Biochemist: I'd like to start with the surface this binder covers. The target is the chemotaxis protein CheW from an unclassified Treponema, possibly just one domain of it. The binder, a 63-residue minibinder, lies across strands and loops that offer a greasy patch, some acidic side chains and a lysine.
Target sequence: MDNGEIGVTDGNQYLTFDIGEERYAVKVASVEVVLEMAAVTRVPKCPPHIRGVINHRGSVVPVVDLRVVFGLEPAELSAGASVIVSQVKFEGEILTAGVLADAVQEVVEIDEGFMEPPPSFGSRMDGKFVQGIGKRGNDFVILLDLESALSAASGAKDRI
Starting binder: SFWAMFRAAQRFAPLVIKYLRENGPEEIAELLSEDDEDDEERQEAIFSIRLLLFYYFVDLYNQ

Structure prediction before any mutation:
């Protein structure tokens, strides 16, 4: 990367988005496309964390409602809400899944030197789904561990 | 888990699509045999088949 910005590398670019009152980010390289909610078809009898599916070039792609995964109250989203379609290494294979977001914001660069824990972070999510906290000016962005978030299921149990 | 069920449904789908291309109703077989992978009607047909399989596996998962 040769553009005059000091400390920027290809691995530091993130797509930011909002869920509830918090701002999250995932690596932009994992994002295939961002779609509007109108693309989502509801599927009866799916677990609560699966809002529905989308048609992505003929493939069925489940859309995950992270509010449910995070234990937040379910909310009706406007048609302006978005689905972030991402590829995730999951159980040894690549999984394509959609992530429901209240709003998609922008692509930003978050260098490791700007990753710090906020003073009150750990109370909301127990830290299970967090790779780190990025600082952008006076704002904080939660770097989401999407693999961990997708492996969790409301009401389901993983047993050893 | 949900993801294991979803993967099973999607891995089974190519087998069903191949069967329908070779042995299914003429209208469906012709659509699935088209060369144009960007054709919206073909993509919708493939999606519909995969969605029906997903419905079937979701129903089994809940039993």
């Amino acid at each position: 990367m040769d553009n005059g910005e000091i400390g920027v590398t290809d691995g530091n670019q993130y797509l930011t988005f909002d869920i509830g009152e918090e701002r999250y980010a995932v690596k932009v390289a994992s994002v295939e496309v961002v779609l509007e909610m109108a693309a989502v078809t509801r599927v009866p009898k799916c677990p609560p964390h699966i809002r529905g599916v989308i048609n992505h070039r003929g493939s069925v792609v489940p859309v995950v409602d992270l509010r449910v995964v995070f234990g937040l109250e379910p909310a009706e989203l406007s048609a302006g809400a978005s689905v972030i379609v991402s590829q995730v290494k999951f159980e040894g294979e690549i999984l394509t899944a959609g992530v429901l977001a209240d709003a998609v914001q922008e692509v930003v660069e978050i260098d490791e030197g700007f990753m710090e824990p906020p003073p009150s972070f750990g109370s909301r999510m127990d830290g299970k789904f967090v790779q780190g906290i990025g600082k952008r000016g006076n704002d904080f962005v939660i770097l989401l561990d999407l693999e961990s978030a997708l492996s969790a299921a409301s009401g389901a149990k993983d047993r050893i | 888990s949900f993801w294991a069920m979803f993967r099973a449904a999607q891995r089974f789908a190519p087998l069903v699509i191949k069967y329908l291309r070779e042995n299914g109703p003429e209208e469906i077989a012709e659509l699935l045999s088209e060369d144009d992978e960007d054709d919206e009607e073909r993509q919708e047909a493939i999606f519909s088949i995969r969605l029906l399989l997903f419905y079937y596996f979701v129903d089994l998962y809940n039993q």
What holds the two together?

Structural biologist: First, a caution: every structure and outcome we discuss is computed, not measured, so real binding remains unknown. In the starting model, two binder helices do the work. On helix 1, Phe2, Trp3 and Phe6 cover greasy target residues including Ile50, Pro62 and Leu95, while Arg7 pairs with the target's Glu91 and Glu93. On helix 3, Phe47 and Phe54 pack around the target's Val53, and Asp59 forms a salt bridge with its Lys45.

Biochemist: The first trial is Q43Y/L51I, on helix 3. Gln43 packs on the target's Arg57, and Leu51 grazes its Val43, Val53 and Val60. Is this a favourable change for binding the target?

Structural biologist: No, it is predicted to be strongly unfavourable, so the starting design remains the running best. The model finds no reliable placement for the variant, so there are no new contacts to read. Tyrosine's bulk at 43 may fit poorly, but the two substitutions can't be separated.

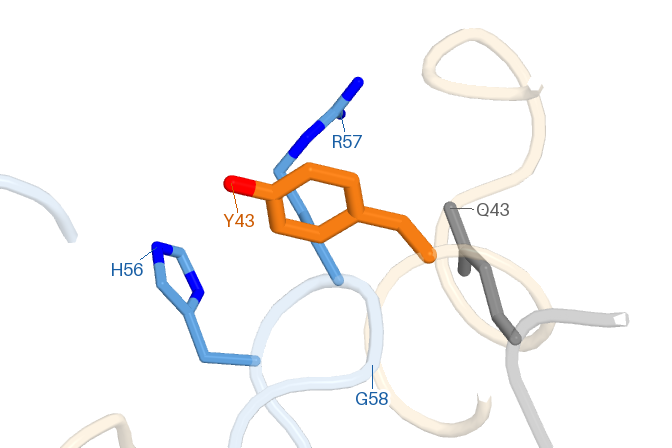
Q43Y in orange over the old side chain in gray, laid onto the earlier design's pose, with the target's His56, Arg57 and Gly58 in blue. Dashes in these pictures mark polar contacts in a single prediction; the text follows the consensus of the predictions, so the two can differ.

Biochemist: Next comes D38N/E44Y/R50V/Y55E. Asp38 sits in a loop without steady target contact, and Glu44 grazes the target's Asn55. Arg50 hydrogen-bonds to its Ser59, and Tyr55 packs on its Val43. Should we expect the binder to improve?

Structural biologist: No, a large decline is expected, and the running best stands. Again the model gives no trustworthy pose. One plausible reason is that Y55E puts a negative charge where an aromatic ring had packed on a valine, though any of the four could contribute.

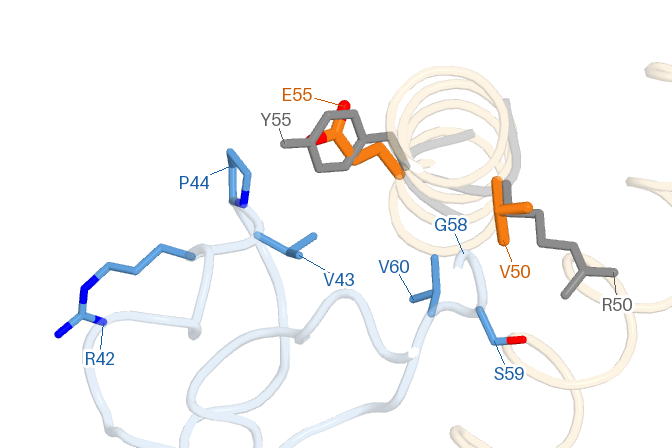
Y55E and R50V, with the target's Arg42, Val43, Pro44, Gly58, Ser59 and Val60.

Biochemist: Where does the Q10W/D38Y variant stand relative to the running best? Gln10, on helix 1, only grazes the target's Val60, and Asp38 still has no steady contact.

Structural biologist: Behind it, by prediction, so nothing is carried forward. Trp10 does pack on the target's Ser59, and Phe54 gains Val60, while Phe47 loses Val53. Tyr38 makes no steady contact. These shifts don't clearly explain the decline; they do show that added contact need not bring a better prediction.

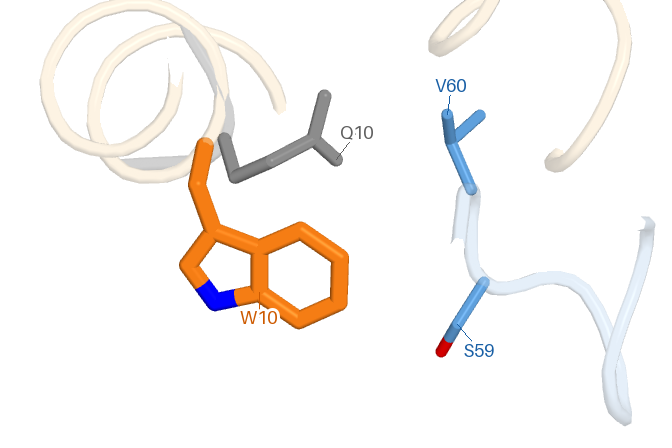
Q10W, with the target's Ser59 and Val60.

Biochemist: Now I46N/F47A. On helix 3, Ile46 packs on the target's Gly58, and Phe47 on its Val53, Ile54, Asn55, Gly58 and Val60. Is that favourable?

Structural biologist: Unfavourable, and by a large predicted margin; the running best is unchanged. The pose is too uncertain to yield contacts. Both substitutions remove greasy surface from the interface, which probably hurts, but their shares are unknown.

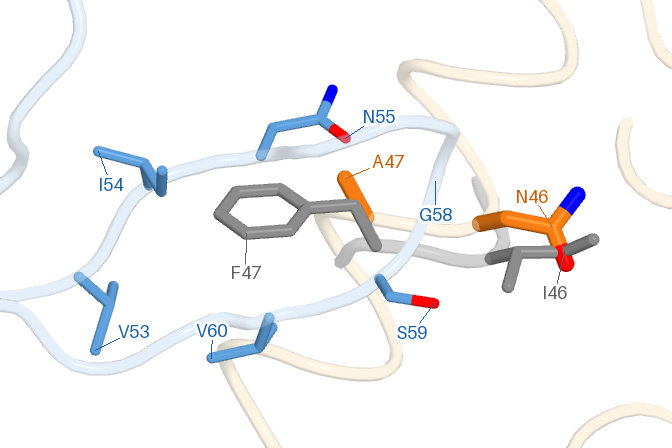
F47A and I46N, with the target's Val53, Ile54, Asn55, Gly58, Ser59 and Val60.

Biochemist: If we introduce Q10N/E44N, should the binder improve? Gln10 grazes the target's Val60, and Glu44 its Asn55.

Structural biologist: No, a plain decline is expected, and we keep the running best. Asn44 forms a hydrogen bond with the target's Asn55, and Trp3 picks up Ser154, but Asn10 has no steady contact. The contacts don't explain the loss. A new hydrogen bond is evidently no guarantee of a better prediction.

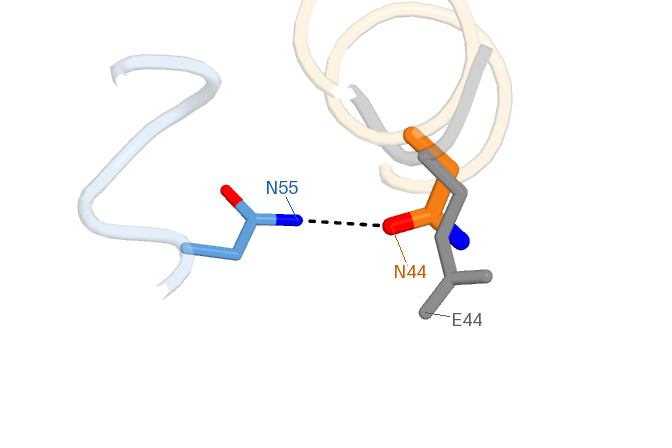
E44N, with the target's Asn55.

Biochemist: And F2D/F47H, relative to the running best? Phe2 packs on the target's Pro47, Ile50 and Pro62, and Phe47 has the broad contacts we described.

Structural biologist: Far behind it in the predictions, so neither is kept. No dependable pose emerges. Asp2 would set a charge against a greasy patch, a likely penalty, though H47 may matter just as much.

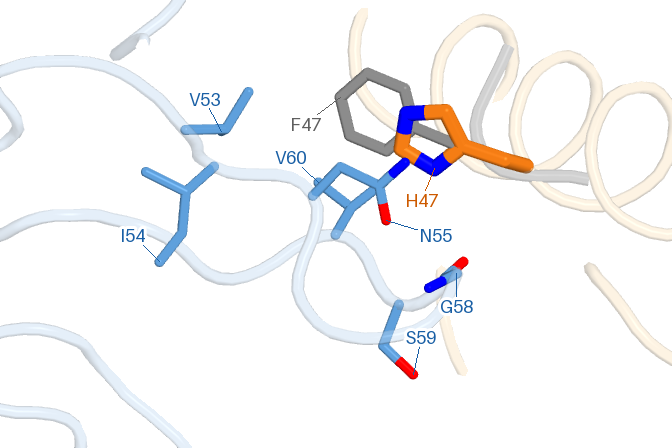
F47H, with the target's Val53, Ile54, Asn55, Gly58, Ser59 and Val60.

Biochemist: The next trial is F6M/R7T/Q43M/D59E. Phe6 packs on the target's Val60, Pro62 and Leu95. Arg7 hydrogen-bonds to the backbone of its Phe90 and forms salt bridges with Glu91 and Glu93. Gln43 packs on Arg57, and Asp59 pairs with Lys45. Is the set favourable?

Structural biologist: No, strongly unfavourable by prediction, and the running best holds. Met6 keeps only Pro62, Thr7 merely grazes Leu95, and Met43 touches Arg57 and Gly58 lightly. Glu59 does retain the salt bridge to Lys45. Losing the positive charge opposite two glutamates is a likely cost, but four substitutions came together.

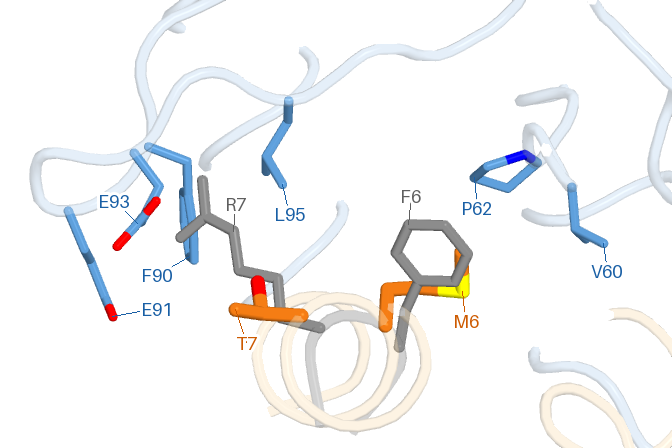
R7T and F6M, with the target's Val60, Pro62, Phe90, Glu91, Glu93 and Leu95.

Biochemist: Should Q10N/Q43N/R50V/F54L improve matters? Gln10 grazes the target's Val60, Gln43 packs on Arg57, and Arg50 hydrogen-bonds to Ser59. Phe54 packs on Val43, Cys46 and Val53.

Structural biologist: No, expect a plain decline; the running best stays. Val50 packs on the target's Val60, and residue 43 gains a hydrogen bond from its own backbone to Asn55. Asn10 only grazes Ser59 and Val60. Leu54 is reduced to light touches on valines, perhaps because it is smaller than phenylalanine, but no single substitution can be blamed.

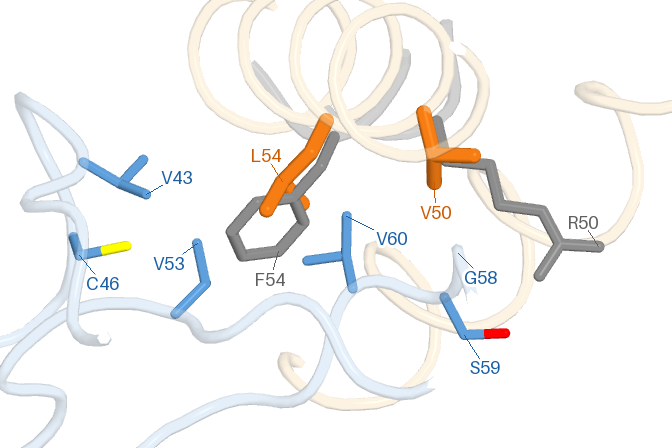
F54L and R50V, with the target's Val43, Cys46, Val53, Gly58, Ser59 and Val60.

Biochemist: Where does F47I/F54S stand? Both phenylalanines still have the target contacts you've given.

Structural biologist: Far behind the running best, by prediction, which therefore doesn't change. The pose can't be trusted in detail. Ser54 is small and polar where an aromatic ring had packed, which probably costs greasy contact; Ile47's share is unresolved.

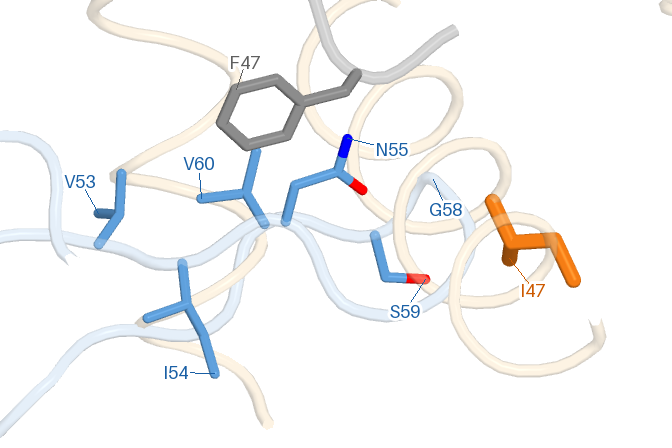
F47I laid onto the earlier design's pose, with the target's Val53, Ile54, Asn55, Gly58, Ser59 and Val60.

Biochemist: Now F12A/K18E, both on helix 1. Neither Phe12 nor Lys18 has steady contact with the target. Is the change favourable?

Structural biologist: Yes, plainly favourable by prediction, so F12A/K18E becomes the running best. The new residues don't touch the target either. Elsewhere, Arg7 gains a hydrogen bond to the backbone of the target's Glu93, Phe47 trades Val53 for Ser59, and Arg50 packs on Gly58. Any benefit would have to be indirect, and the contacts don't settle how it arises.

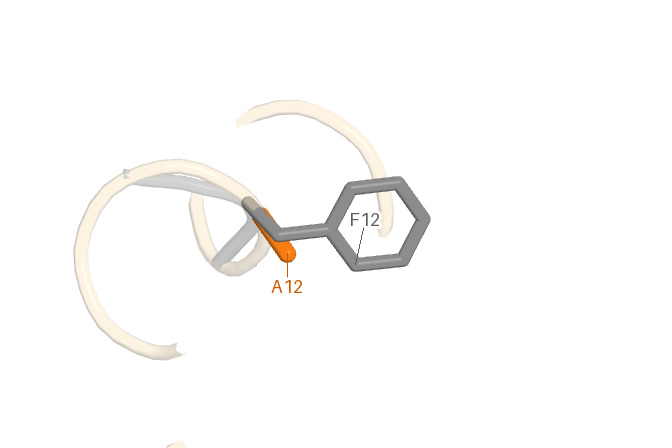
F12A, with no target residue close enough to be drawn.

Biochemist: On that new background, should F2L/Y61W bring improvement? Phe2 packs on the target's Pro47, Ile50 and Pro62, and Tyr61 grazes Pro47.

Structural biologist: No, a large decline is expected, and F12A/K18E remains the running best. The variant has no reliable pose. Leu2 is still greasy but lacks the aromatic ring, which may matter here; W61 clouds that reading.

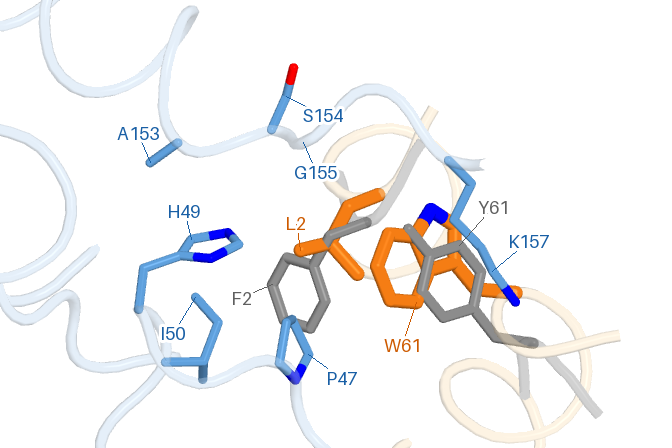
F2L and Y61W, with the target's Pro47, His49, Ile50, Ala153, Ser154, Gly155 and Lys157.

Biochemist: How does A9D/L15K compare with the running best? Both positions are on helix 1, without steady target contact.

Structural biologist: It is predicted to be worse, so it is dropped. Asp9 and Lys15 still don't reach the target, yet Phe6 gains Val53 while losing Val60 and Leu95, and Phe2 loses Pro62. Gln43 and Ile46 gain packing on Arg57 and Gly58. The new charges may act indirectly, but the contacts don't show how.

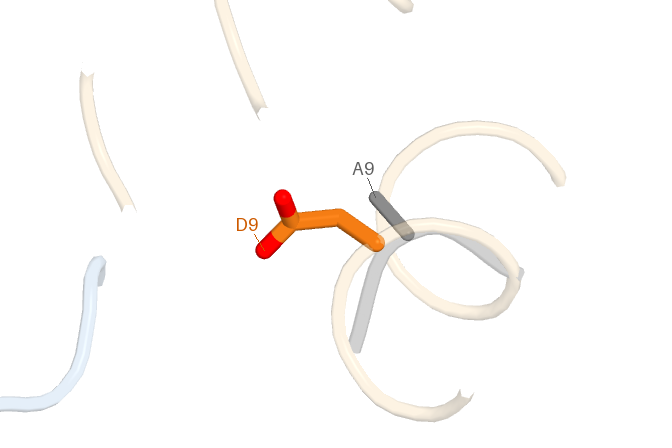
A9D, with no target residue close enough to be drawn.

Biochemist: Consider R7M/F47S. Arg7 now hydrogen-bonds to the backbone of the target's Phe90 and Glu93 and pairs with Glu91 and Glu93. Phe47 packs on Ile54, Asn55, Gly58, Ser59 and Val60. Favourable?

Structural biologist: No, it is strongly unfavourable in the predictions, and the running best is kept. Met7 packs on Phe90 but, being uncharged, can't pair with the glutamates. Ser47 only brushes Asn55 and Gly58. Either loss could weigh heavily.

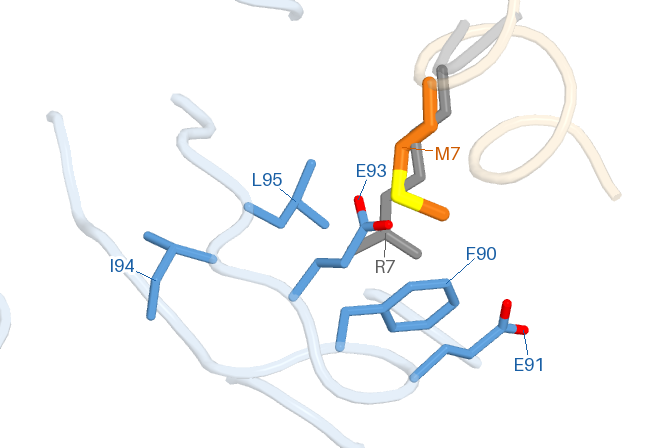
R7M, with the target's Phe90, Glu91, Glu93, Ile94 and Leu95.

Biochemist: If we introduce F47L/L51R, do we expect a gain? Phe47's contacts are as before, and Leu51 grazes the target's Val43, Val53 and Val60.

Structural biologist: No, a large decline is expected, with no change to the running best. The model offers no confident placement. Arg51 would bring a charge towards three valines, a plausible problem, but Leu47 may contribute too.

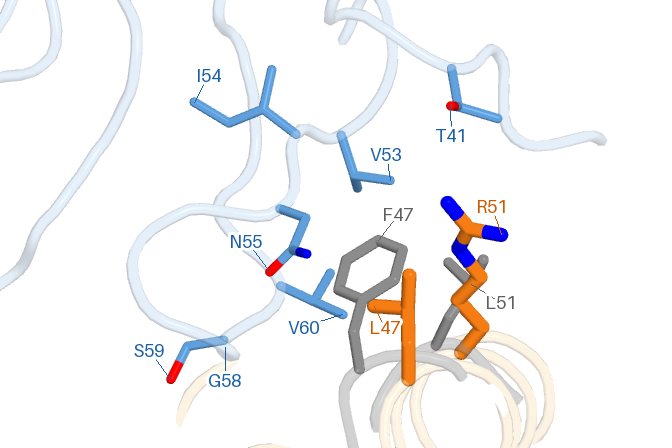
F47L and L51R, with the target's Thr41, Val53, Ile54, Asn55, Gly58, Ser59 and Val60.

Biochemist: Where does A9S/Q43D/S48N/Y56L stand? Only Gln43 meets the target, lightly, at Gly58; Ala9, Ser48 and Tyr56 have no steady contact.

Structural biologist: Ahead of the running best, by a plain predicted margin, so all four join F12A/K18E. Asp43 packs on the target's Arg57 and Gly58, and its negative charge may suit that arginine. Phe47 regains Val53 but loses Ser59, Ile46 packs on Gly58, and Arg50 on Val60. Phe2 loses Pro62 and Phe6 loses Leu95. The other three substitutions still don't touch the target, and Q43D was not tested alone.

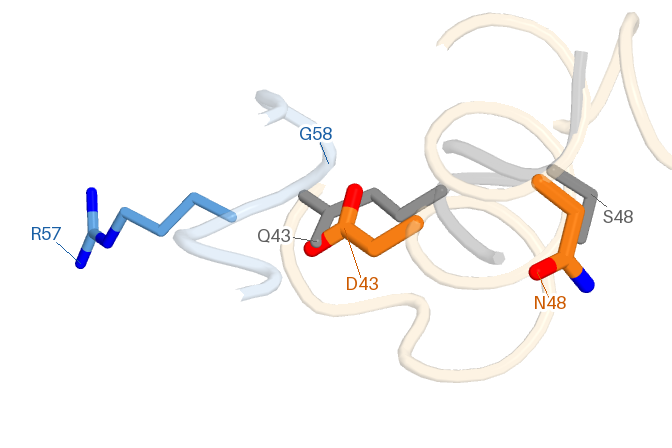
Q43D and S48N, with the target's Arg57 and Gly58.

Biochemist: Is R7K/R11L/E44H/R50Y favourable on this background? Arg7 hydrogen-bonds to the backbone of the target's Phe90 and pairs with Glu91 and Glu93. Arg11 grazes Glu93, Glu44 grazes Asn55, and Arg50 packs on Val60.

Structural biologist: No, strongly unfavourable by prediction; the running best stays. Lys7 keeps the charge but only the Glu91 salt bridge, so arginine's fuller set of contacts may matter. Leu11 and His44 lack steady contact, Tyr50 just grazes Val60, and Asp43 loses Arg57 and Gly58. The blame can't be divided.

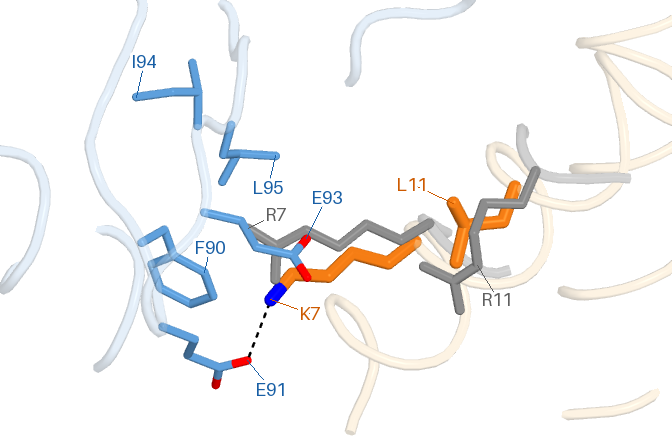
R7K and R11L, with the target's Phe90, Glu91, Glu93, Ile94 and Leu95.

Biochemist: Should I46G/L53A improve the binder? Ile46 packs on the target's Gly58; Leu53 has no steady contact.

Structural biologist: No, expect a plain decline, and the running best is retained. Gly46 has no side chain to pack and only skims Gly58, a likely loss. Arg50 gains a hydrogen bond to Gly58's backbone, without rescuing the prediction. Ala53 makes no steady contact, though its effect isn't isolated.

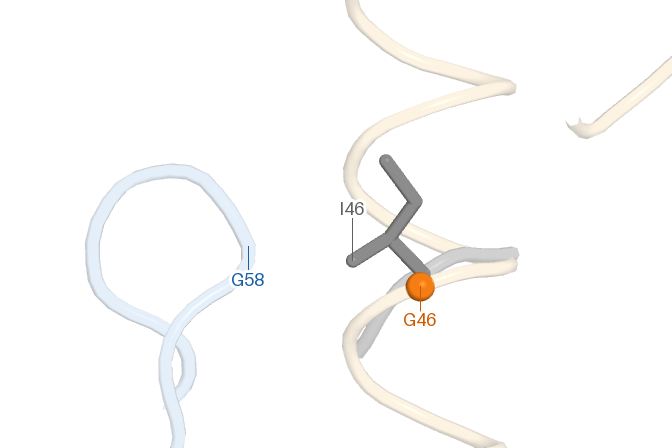
I46G, with the target's Gly58.

Biochemist: And L51Q/D59G, against the running best? Leu51 grazes the target's Thr41, Val43, Val53 and Val60, and Asp59 forms the salt bridge with Lys45.

Structural biologist: Behind it, plainly, in the predictions, so neither is adopted. Gln51 still grazes Val43, Val53 and Val60, plus Arg42. Gly59 has no steady contact, and the lost salt bridge is a reasonable suspect. Phe6 regains Leu95 and Glu44 hydrogen-bonds to Asn55, but the prediction still falls.

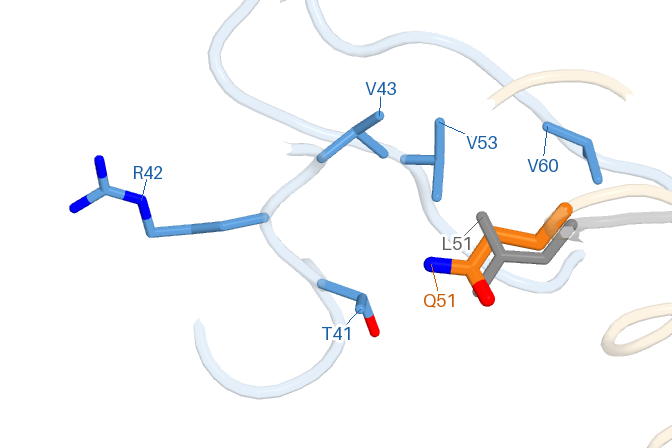
L51Q, with the target's Thr41, Arg42, Val43, Val53 and Val60.

Biochemist: Then P14D/E44R. Pro14, on helix 1, has no steady target contact, and Glu44 grazes the target's Asn55. Is it favourable?

Structural biologist: Yes, plainly favourable by prediction, and both substitutions are carried forward. Asp14 stays clear of the target and Arg44 still only grazes Asn55. Tyr61 gains packing on Asp158, while Trp3 loses Ile50. Proline generally suits the middle of a helix poorly, so P14D may help the binder's own fold, but that is an inference and the pair is unresolved.

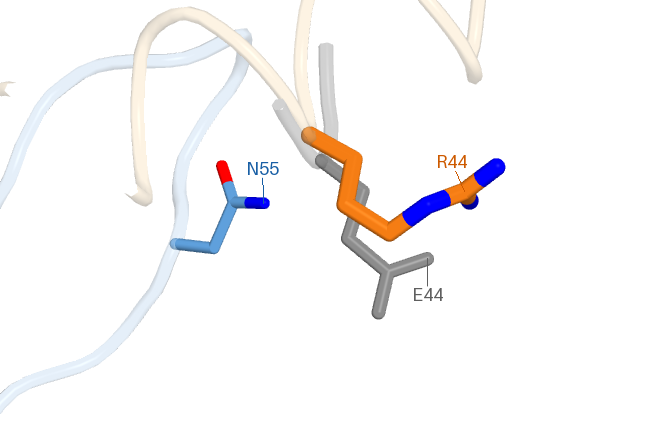
E44R, with the target's Asn55.

Biochemist: Which design is the best overall?

Structural biologist: This last one, which is predicted to be far better than the start. It carries F12A/K18E, A9S/Q43D/S48N/Y56L and P14D/E44R.
Best design: SFWAMFRASQRAADLVIEYLRENGPEEIAELLSEDDEDDEERDRAIFNIRLLLFYLFVDLYNQ

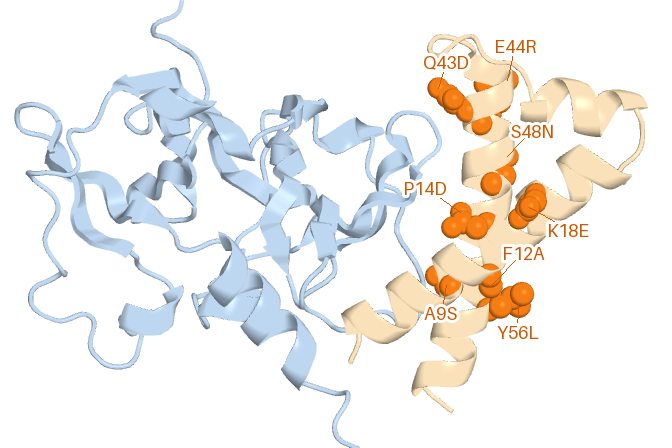
The whole final complex, target in pale blue and binder in pale orange, with side chains that differ from the start as orange spheres.

Biochemist: So what does this target want from a binder?

Structural biologist: The predictions favor aromatic side chains against its greasy surface. At 47, alanine, histidine, isoleucine, serine and leucine all accompany large declines, so phenylalanine looks hard to replace, even though each had a partner. Phe2 and Phe54 point the same way on fewer trials. Phe6 was changed only once, within a group, and Trp3 never, so their importance rests on their contacts.

Biochemist: And the charged positions?

Structural biologist: Keep arginine at 7, facing Glu91 and Glu93: threonine, methionine and lysine all come with large declines. An acid at 59 suits Lys45; glutamate preserves that salt bridge, though its trial failed in company. Aspartate at 43 fits beside Arg57, with its own effect unproven. Arg50 and a greasy residue at 46 also look worth keeping.

Biochemist: What should we avoid?

Structural biologist: Avoid putting charge or small polar groups where aromatic rings pack, and be wary of altering Leu51, whose three replacements all came with declines. Don't chase single new contacts, because several losing variants gained some. And don't ignore residues away from the interface: all the predicted gains came in groups that included them, though which members help remains open.